The target is the stage 0 sporulation protein A homolog from Pelotomaculum propionicicum, or possibly just one domain of it.

Target sequence: MKKRIMIVDDSVFARKMLHKILTSHNYEVVGEFESGCAAVSEYKNLNPDLVTMDIIMDGMNGLEALNQILSIDPFAKIIVVSSHNNKDFIELALQAGALYFIVKPYAKDHLLQVVEDVLSVHVR

The site combines a helical face, running from Ser11 to Ile21, with a neighboring stretch from Pro105 to Asp109. Facing it are helices 3 and 4 of a 91-residue minibinder.

Starting binder: MNEFEKLSLEERVEKFRKALEKILKEAKDVEEAARIFEELMGQVPEDPEYAEFYKEIREYVIELKKTYEDKEDLLDAIEDMVDVMIDVLEN

The two are predicted to dock like this:
């Protein structure tokens, strides 16, 4: 069964690149959202195995969206994918509950390895 | 209708793909890659509808050249990027 991934990024290019990479490697993209609000409101209906999320978006802050998704589902698996490389920002994302932080631009093989690793985390 | 407007979408994409291949073959560093890309894109009429998208593409090409040292990995990333460009333009 294909793992189901939700993409959140307000950049058309970034969303389409993730979509292409993930679907080419046997993942299903179940939703693409350009805002944190839209992603939060659809999370429960889509019930994804993984969320990739940009922190820098118009409207709802990506950290706020991350917090709200984790309030809905404390076991949500979230990878942050962002062009922002400030260590305080990275630390805030990880403290908020992101499982990994990927800095844009990323190597395709690194993204795929992180996705595989995060999805392989066993539930007790 | 001018010569640019006579090109089909596929012909426009192929022109862009060839420009990216030239960058991969000829550029030795990020600055040269940026110079070659800007020179080639300067021959394409500005399109306000896609201006931000084209800006993201230019920045992505420059960063890919900095990120990848293996030519095969870089060519694969460029192919993925070109496929995305086709998808966006066909929408």
């Amino acid at each position: 069964m294909k793992k189901r991934i939700m993409i959140v990024d307000d950049s058309v290019f970034a969303r389409k690149m993730l979509h292409k990479i993930l679907t080419s490697h046997n993942y299903e993209v179940v939703g693409e959202f350009e805002s944190g609000c839209a992603a939060v409101s659809e999370y429960k209906n889509l019930n994804p195995d993984l969320v990739t999320m940009d922190i820098i978006m118009d409207g709802m802050n990506g950290l706020e969206a991350l917090n709200q998704i984790l309030s809905i589902d404390p076991f949500a698996k979230i990878i942050v994918v962002s062009s922002h490389n400030n260590k305080d920002f990275i630390e805030l994302a990880l403290q908020a509950g992101a499982l990994y932080f990927i800095v844009k631009p990323y190597a395709k093989d690194h993204l795929l390895q992180v996705v595989e690793d995060v999805l392989s985390v066993h539930v007790r | 209708m001018n010569e640019f407007e006579k090109l089909s979408l596929e012909e426009r994409v192929e022109k862009f793909r060839k420009a990216l291949e030239k960058i991969l073959k000829e550029a030795k560093d990020v600055e040269e890659a940026a110079r070659i890309f800007e020179e080639l894109m300067g021959q394409v009429p500005e399109d306000p509808e896609y201006a931000e998208f084209y800006k993201e593409i230019r920045e992505y090409v420059i960063e890919l050249k900095k990120t990848y040292e293996d030519k095969e990995d870089l060519l694969d990333a460029i192919e993925d990027m070109v496929d995305v460009m086709i998808d966006v333009l066909e929408n």

All structures and outcomes here are a model's predictions, unverified by experiment. Each variant changes the baseline, meaning the best binder so far.

Q: Does Asp80Arg + Asp87Asn help or harm? The binder's two aspartates form salt bridges with target Lys108 and Lys16, respectively.

A: It harms predicted binding greatly, and the model finds no convincing pose. Removing two negative charges and adding a positive one probably suits this lysine-rich surface poorly.

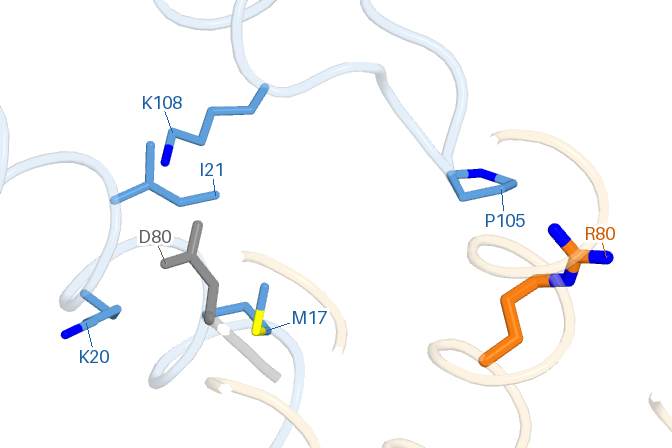
Asp80Arg overlaid on the earlier pose near target Lys20 and Lys108, with the old side chain gray, the new one orange and target residues blue. Each close-up shows one of several predicted models, with close polar atoms joined by dashes; the text follows the consensus of the predictions, so the two can differ.

Q: Would Phe53Tyr + Glu56Gln be a step backward? Both original residues touch target Phe13, and Glu56 hydrogen-bonds to target Ser11.

A: Yes, predicted binding worsens, with no reliable placement. Tyrosine's hydroxyl may be awkward in a greasy contact, though the two changes can't be separated here.

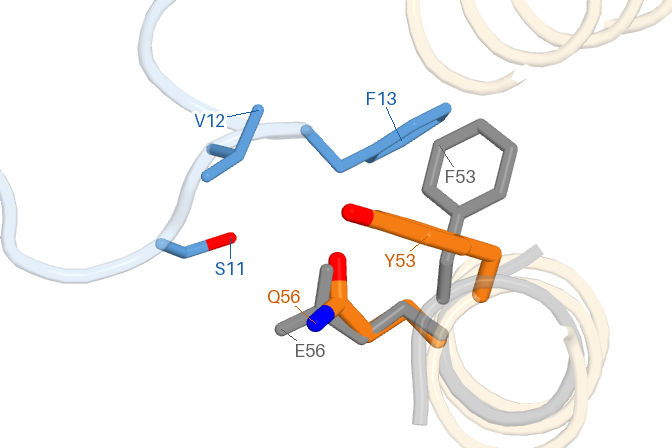
Phe53Tyr + Glu56Gln beside target Ser11, Val12 and Phe13.

Q: Is the binder worse after Phe53Met + Ile57Leu + Asp80Glu? The first two positions rest against target Phe13, while Asp80 meets target Lys20 and Lys108.

A: Yes, it is predicted to bind worse, and its pose is uncertain. These swaps preserve charge and greasiness, so side-chain shape may matter too.

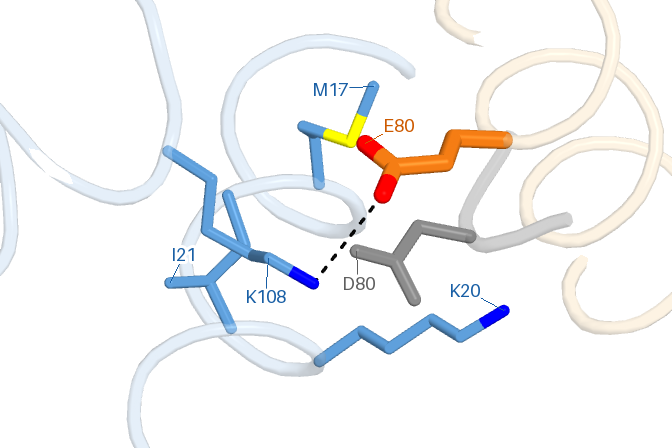
Asp80Glu near target Met17, Lys20, Ile21 and Lys108.

Q: Does binding go down with Tyr60Phe + Glu63Ala? Tyr60 touches target Phe13, Met17 and Pro105, and Glu63 shares the proline.

A: No, it stays about level in the model. Phe60 keeps only Phe13, Ala63 still reaches Pro105, and binder Val88 picks up target Val12. The hydroxyl and carboxylate both seem dispensable.

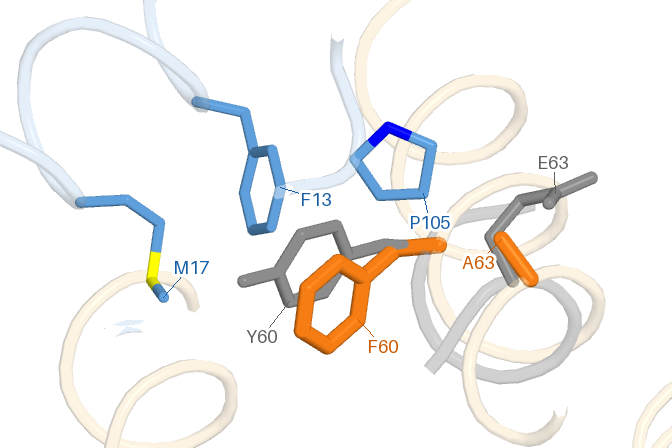
Tyr60Phe + Glu63Ala with target Phe13, Met17 and Pro105.

Q: Does Ile57Phe + Tyr60Ile + Glu63Leu help or harm? These helix 3 positions cover the target's Phe13, Met17 and Pro105 between them.

A: It harms predicted binding, leaving no dependable pose. Adding a ring at 57 and removing one at 60 may spoil the fit around Phe13.

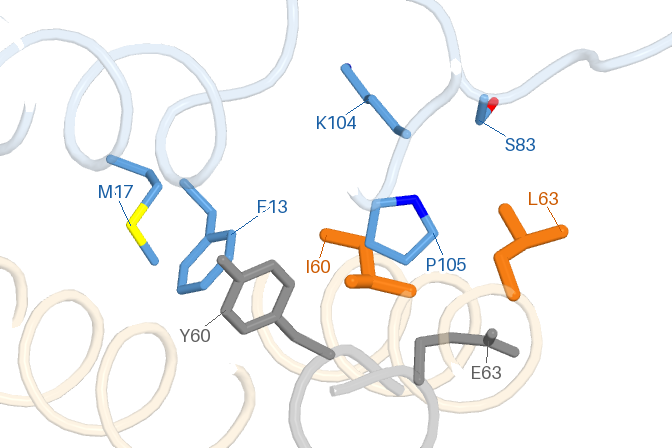
Tyr60Ile + Glu63Leu near target Phe13, Met17 and Pro105.

Q: Would Glu56Tyr + Asp80Glu set the binder back? Glu56 hydrogen-bonds to target Ser11, and Asp80 pairs with target Lys108.

A: Yes, computed binding weakens, and the placement is unclear. A bulky ring may miss the serine, or the longer acid may be poorly positioned for the lysine.

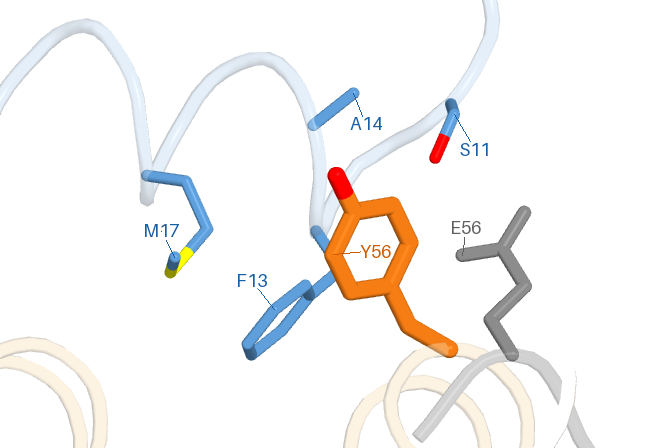
Glu56Tyr beside target Ser11, Phe13, Ala14 and Met17.

Q: Is Ile57Val + Met81Ala a worse binder than the baseline? Both original side chains lean on target Phe13.

A: No, it is predicted to bind better and becomes the baseline. Both smaller residues still touch Phe13, while binder Leu64 gains target Pro105 and Asp80 gains target Met17. Trimming may let the helices settle more snugly around the ring.

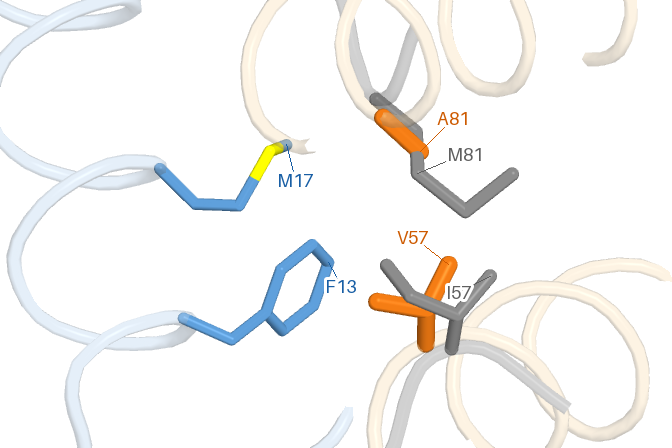
Ile57Val + Met81Ala around target Phe13 and Met17.

Q: Does binding drop with Val57Trp + Val84Phe? Both valines contact target Phe13, and Val84 also meets target Lys16 and Met17.

A: Yes, predicted binding drops sharply, and no pose is trustworthy. Two large rings probably crowd the space that Phe13 occupies.

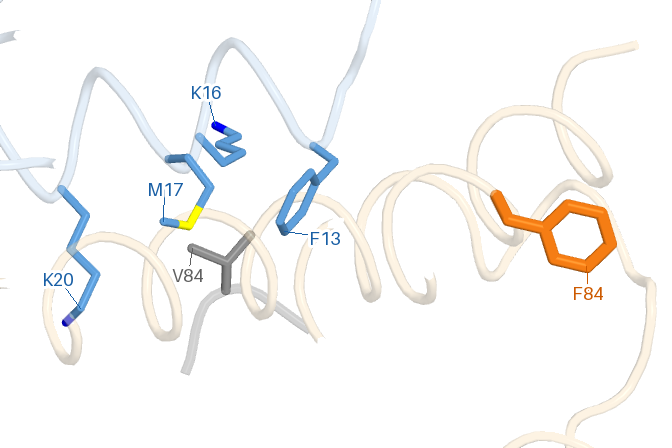
Val84Phe overlaid on the earlier pose, with target Phe13, Lys16, Met17 and Lys20.

Q: What does Asp80Ser + Ala81Gly + Asp83Phe do to binding? The aspartates pair with target Lys108 and Lys20, and Ala81 touches target Phe13.

A: It does heavy damage in the model, which cannot settle on a pose. Two salt bridges lose their acids, and flexible glycine may also loosen helix 4.

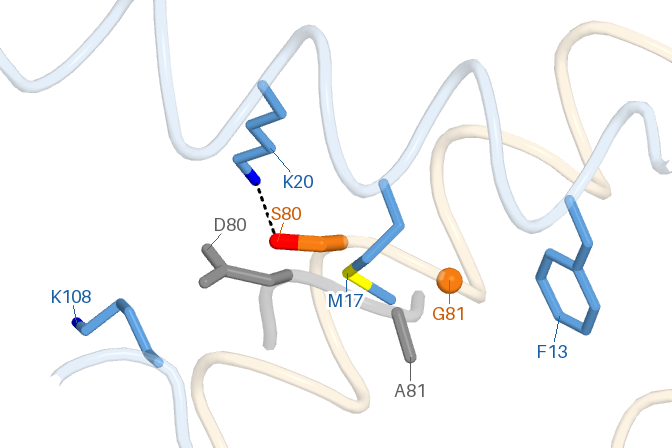
Asp80Ser + Ala81Gly near target Phe13, Met17, Lys20 and Lys108.

Q: Would Val57Phe + Tyr68Met be a step backward? Val57 contacts target Phe13, while the loop residue Tyr68 lies against target Ala107 and hydrogen-bonds to the backbone of target Lys108.

A: Yes, predicted binding worsens, without a clear pose. Methionine cannot replace that hydrogen bond, and a ring at 57 again accompanies a loss, suggesting crowding.

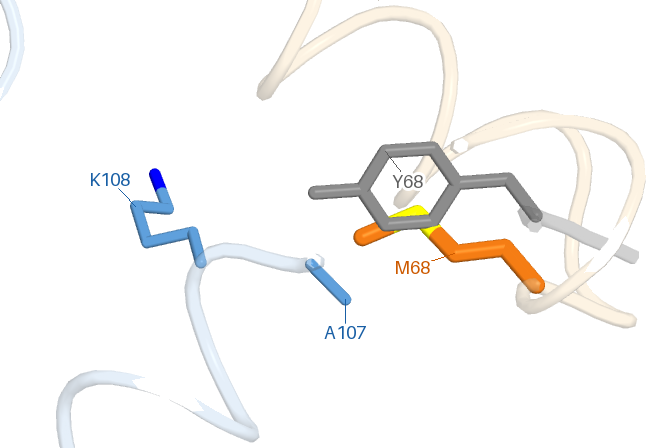
Tyr68Met beside target Ala107 and Lys108.

Q: Is the binder worse with Tyr60His + Tyr68Trp? Tyr60 spans target Phe13, Met17 and Pro105, and Tyr68 holds target Ala107 and Lys108.

A: No, it is expected to bind about the same, so the baseline stays. His60 keeps only Phe13, Trp68 makes no lasting contact, and binder Ala81 loses Phe13. Binder Asp87 and Val88 engage target Lys16, which may compensate.

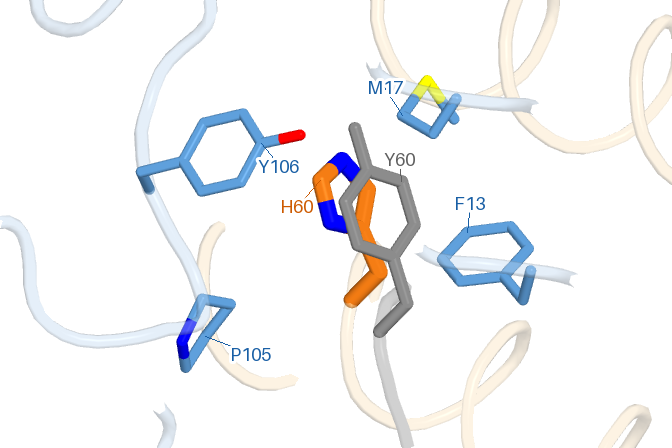
Tyr60His near target Phe13, Met17, Pro105 and Tyr106.

Q: Does binding fall after Phe53Tyr + Asp80Asn? Phe53 touches target Phe13, and Asp80 sits against target Met17 and Lys20 while pairing with Lys108.

A: Yes, it falls steeply in the prediction, with no credible pose. Asparagine has aspartate's size without its charge, which points to the salt bridge, although Tyr53 may share the blame.

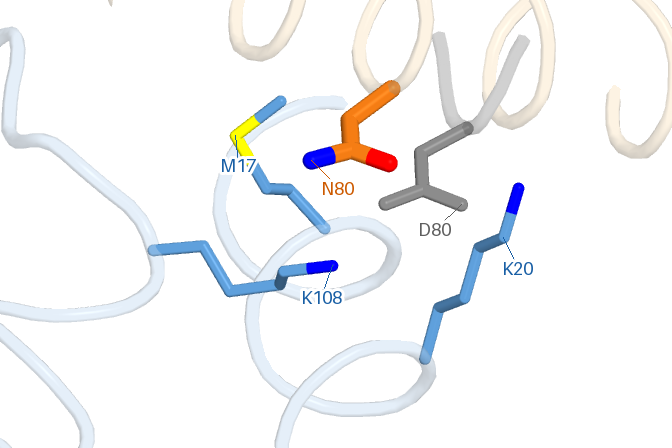
Asp80Asn among target Met17, Lys20 and Lys108.

Q: Does Phe16Leu + Glu56Gln + Leu64Ala help or harm? Binder Phe16 has no steady target contact, Glu56 meets target Ser11 and Phe13, and Leu64 touches target Pro105.

A: It helps predicted binding greatly and becomes the baseline. Gln56 keeps both contacts, while Leu16 and Ala64 make none. Binder Glu63, Tyr68 and Asp87 gain packing against target Tyr106, Asp109 and Lys16, respectively, though Ala81 loses Phe13.

The smaller residues may let the helices reseat, but no single change can take the credit. Since Gln56 is tolerated here, Tyr53 looks the likelier culprit in their earlier pairing.

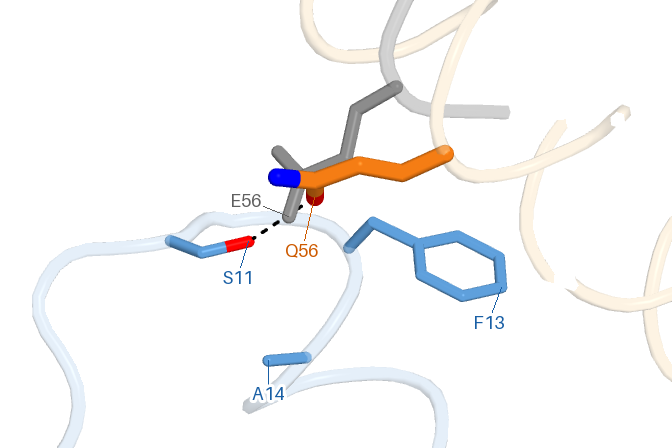
Glu56Gln beside target Ser11, Phe13 and Ala14.

Q: Would Asp80Leu + Val84Leu + Val88Ile be a setback? These helix 4 positions line target Phe13, Lys16, Met17 and Lys20, with Asp80 also bridging to Lys108.

A: Yes, modelled binding worsens. Leu80 adds target Ile21, Leu84 adds Lys20, and Ile88 keeps Lys16, but the salt bridge at 80 disappears and contacts along target Pro105 to Asp109 rearrange. Extra greasy contact apparently cannot repay those losses.

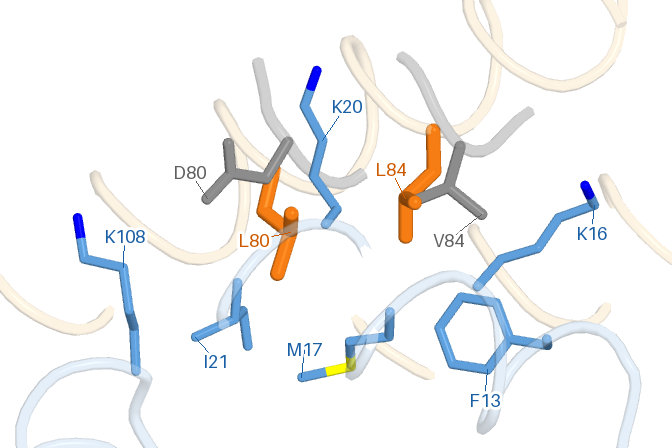
Asp80Leu + Val84Leu against target Phe13, Lys16, Met17, Lys20, Ile21 and Lys108.

Q: Is Glu59Ile + Tyr60Leu + Glu63Ser worse than the baseline? Both glutamates touch target Pro105, Glu63 also reaches target Tyr106, and Tyr60 covers target Phe13 and Met17.

A: Yes, it is predicted to bind far worse, and its position is unresolved. Losing the ring at 60 may matter, since phenylalanine and histidine were tolerated there while the isoleucine variant also suffered.

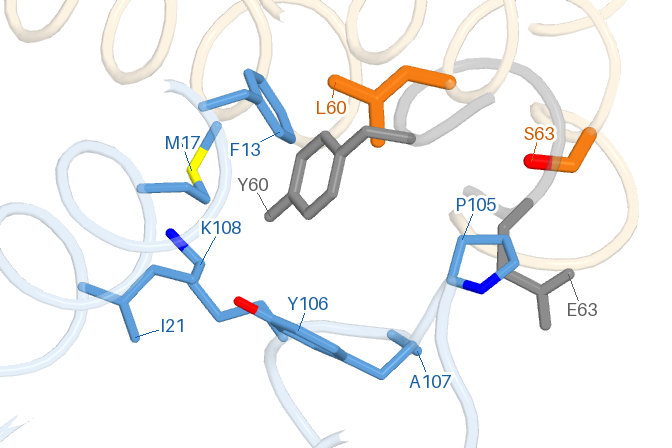
Tyr60Leu + Glu63Ser overlaid on the earlier pose, near target Phe13, Met17, Pro105 and Tyr106.

Q: Does binding go down with Leu24Lys + Glu63Lys? Binder Leu24 makes no steady target contact, and Glu63 lies against target Pro105 and Tyr106.

A: No, predicted binding goes up, making this the baseline. Lys63 keeps the same partners despite the reversed charge, so it probably packs through its hydrocarbon stem. Lys24 stays off the interface, and the contacts don't explain the gain.

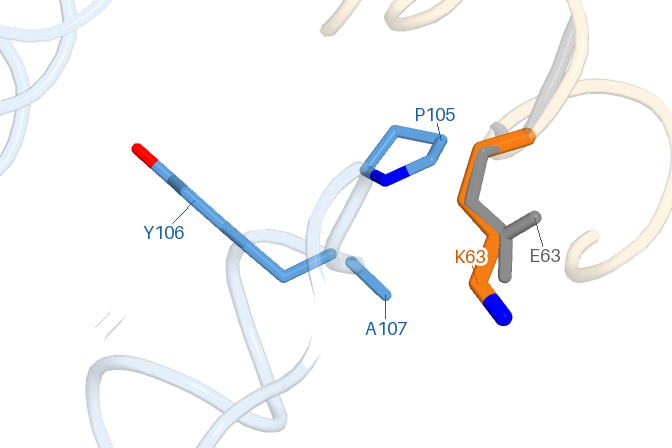
Glu63Lys with target Pro105, Tyr106 and Ala107.

Q: Does Arg12Gln + Tyr68Phe + Leu74Met help or harm? Only Tyr68 steadily touches the target, now packing against and hydrogen-bonding to its Asp109.

A: It harms predicted binding badly. Phe68 shifts to target Pro105, Tyr106 and Ala107. Binder Gln56 gains backbone hydrogen bonds, but Asp76 loses its salt bridge to target Lys108, and Glu59 and Lys63 each lose a contact. The missing hydroxyl may contribute, though the earlier Trp68 variant managed without it.

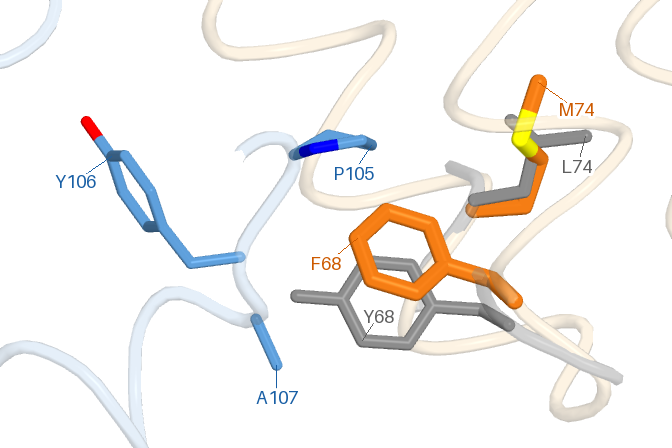
Tyr68Phe + Leu74Met near target Pro105, Tyr106 and Ala107, with the old binder overlaid on the new pose.

Q: Would Leu9Pro + Phe37Leu be a step backward? These residues sit in binder helices 1 and 2, with no steady target contact.

A: Yes, a large one in the model. Neither new residue reaches the target, yet binder Tyr68 loses its hydrogen bond to target Asp109. Proline may disturb helix 1, or the smaller leucine may loosen the binder's internal packing.

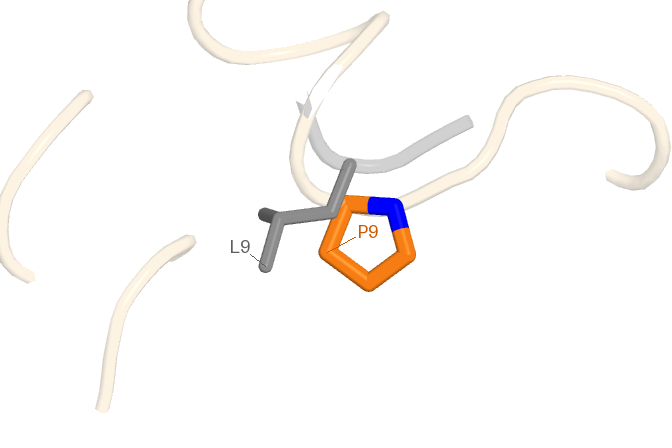
Leu9Pro, with no target residue close enough to draw.

Q: Is the binder worse after Glu38Leu + Gln43Glu + Val44Pro? These positions, in helix 2 and the following loop, make no lasting target contact.

A: Yes, it is predicted to bind much worse. The new residues remain off the interface. Binder Asp80 gains a salt bridge with target Lys20, but Tyr68 releases target Asp109 and Asp87 loses packing against target Lys16. Any effect is presumably indirect, through the fold.

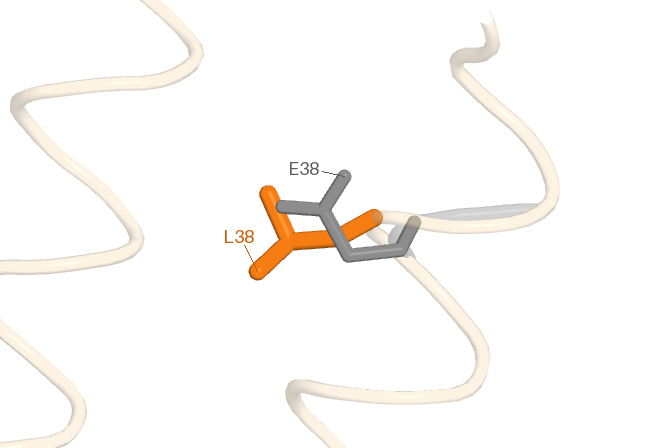
Glu38Leu, with no target residue near enough to show.

The best design overall carries Phe16Leu + Leu24Lys + Glu56Gln + Ile57Val + Glu63Lys + Leu64Ala + Met81Ala. It is predicted to bind far better than the starting binder, with a confidently modelled interface.

Final binder: MNEFEKLSLEERVEKLRKALEKIKKEAKDVEEAARIFEELMGQVPEDPEYAEFYKQVREYVIKAKKTYEDKEDLLDAIEDAVDVMIDVLEN

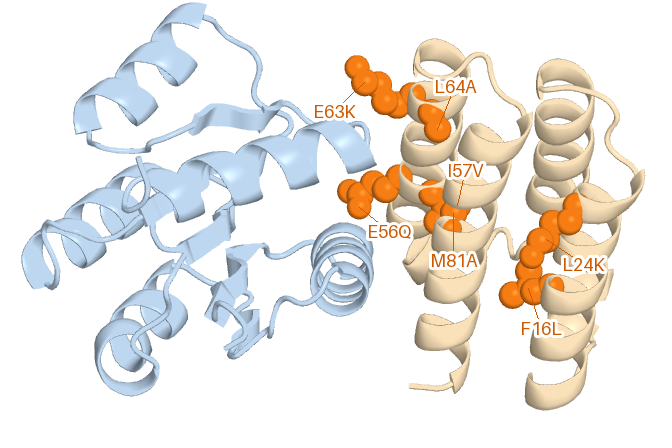
The final complex, with the target pale blue, the binder pale orange and side chains that differ from the start as orange spheres.

So what does this target want? The predictions favor a fitted hydrophobic pocket for its Phe13, built from binder Phe53, Val57, Tyr60 and Val84, with Gln56 hydrogen-bonding to target Ser11 at the rim. They favor a ring at 60, compact residues at 57 and 84, and alanines at 64 and 81.

Along helix 4, they favor acids facing the target's lysines: Asp76 and Asp80 for Lys108, Asp83 for Lys20, and Asp87 for Lys16, which Val88 also touches. Every variant replacing Asp80 fares worse, even with glutamate. On the other flank, binder Glu59, Lys63 and Thr67 cover target Pro105 to Ala107, and Tyr68 hydrogen-bonds to target Asp109.

The predictions argue against large rings at 57 or 84, tyrosine at 53, removing the helix 4 acids, and prolines at 9 or 44. Because every variant combines changes, each of these preferences is an inference rather than an isolated effect.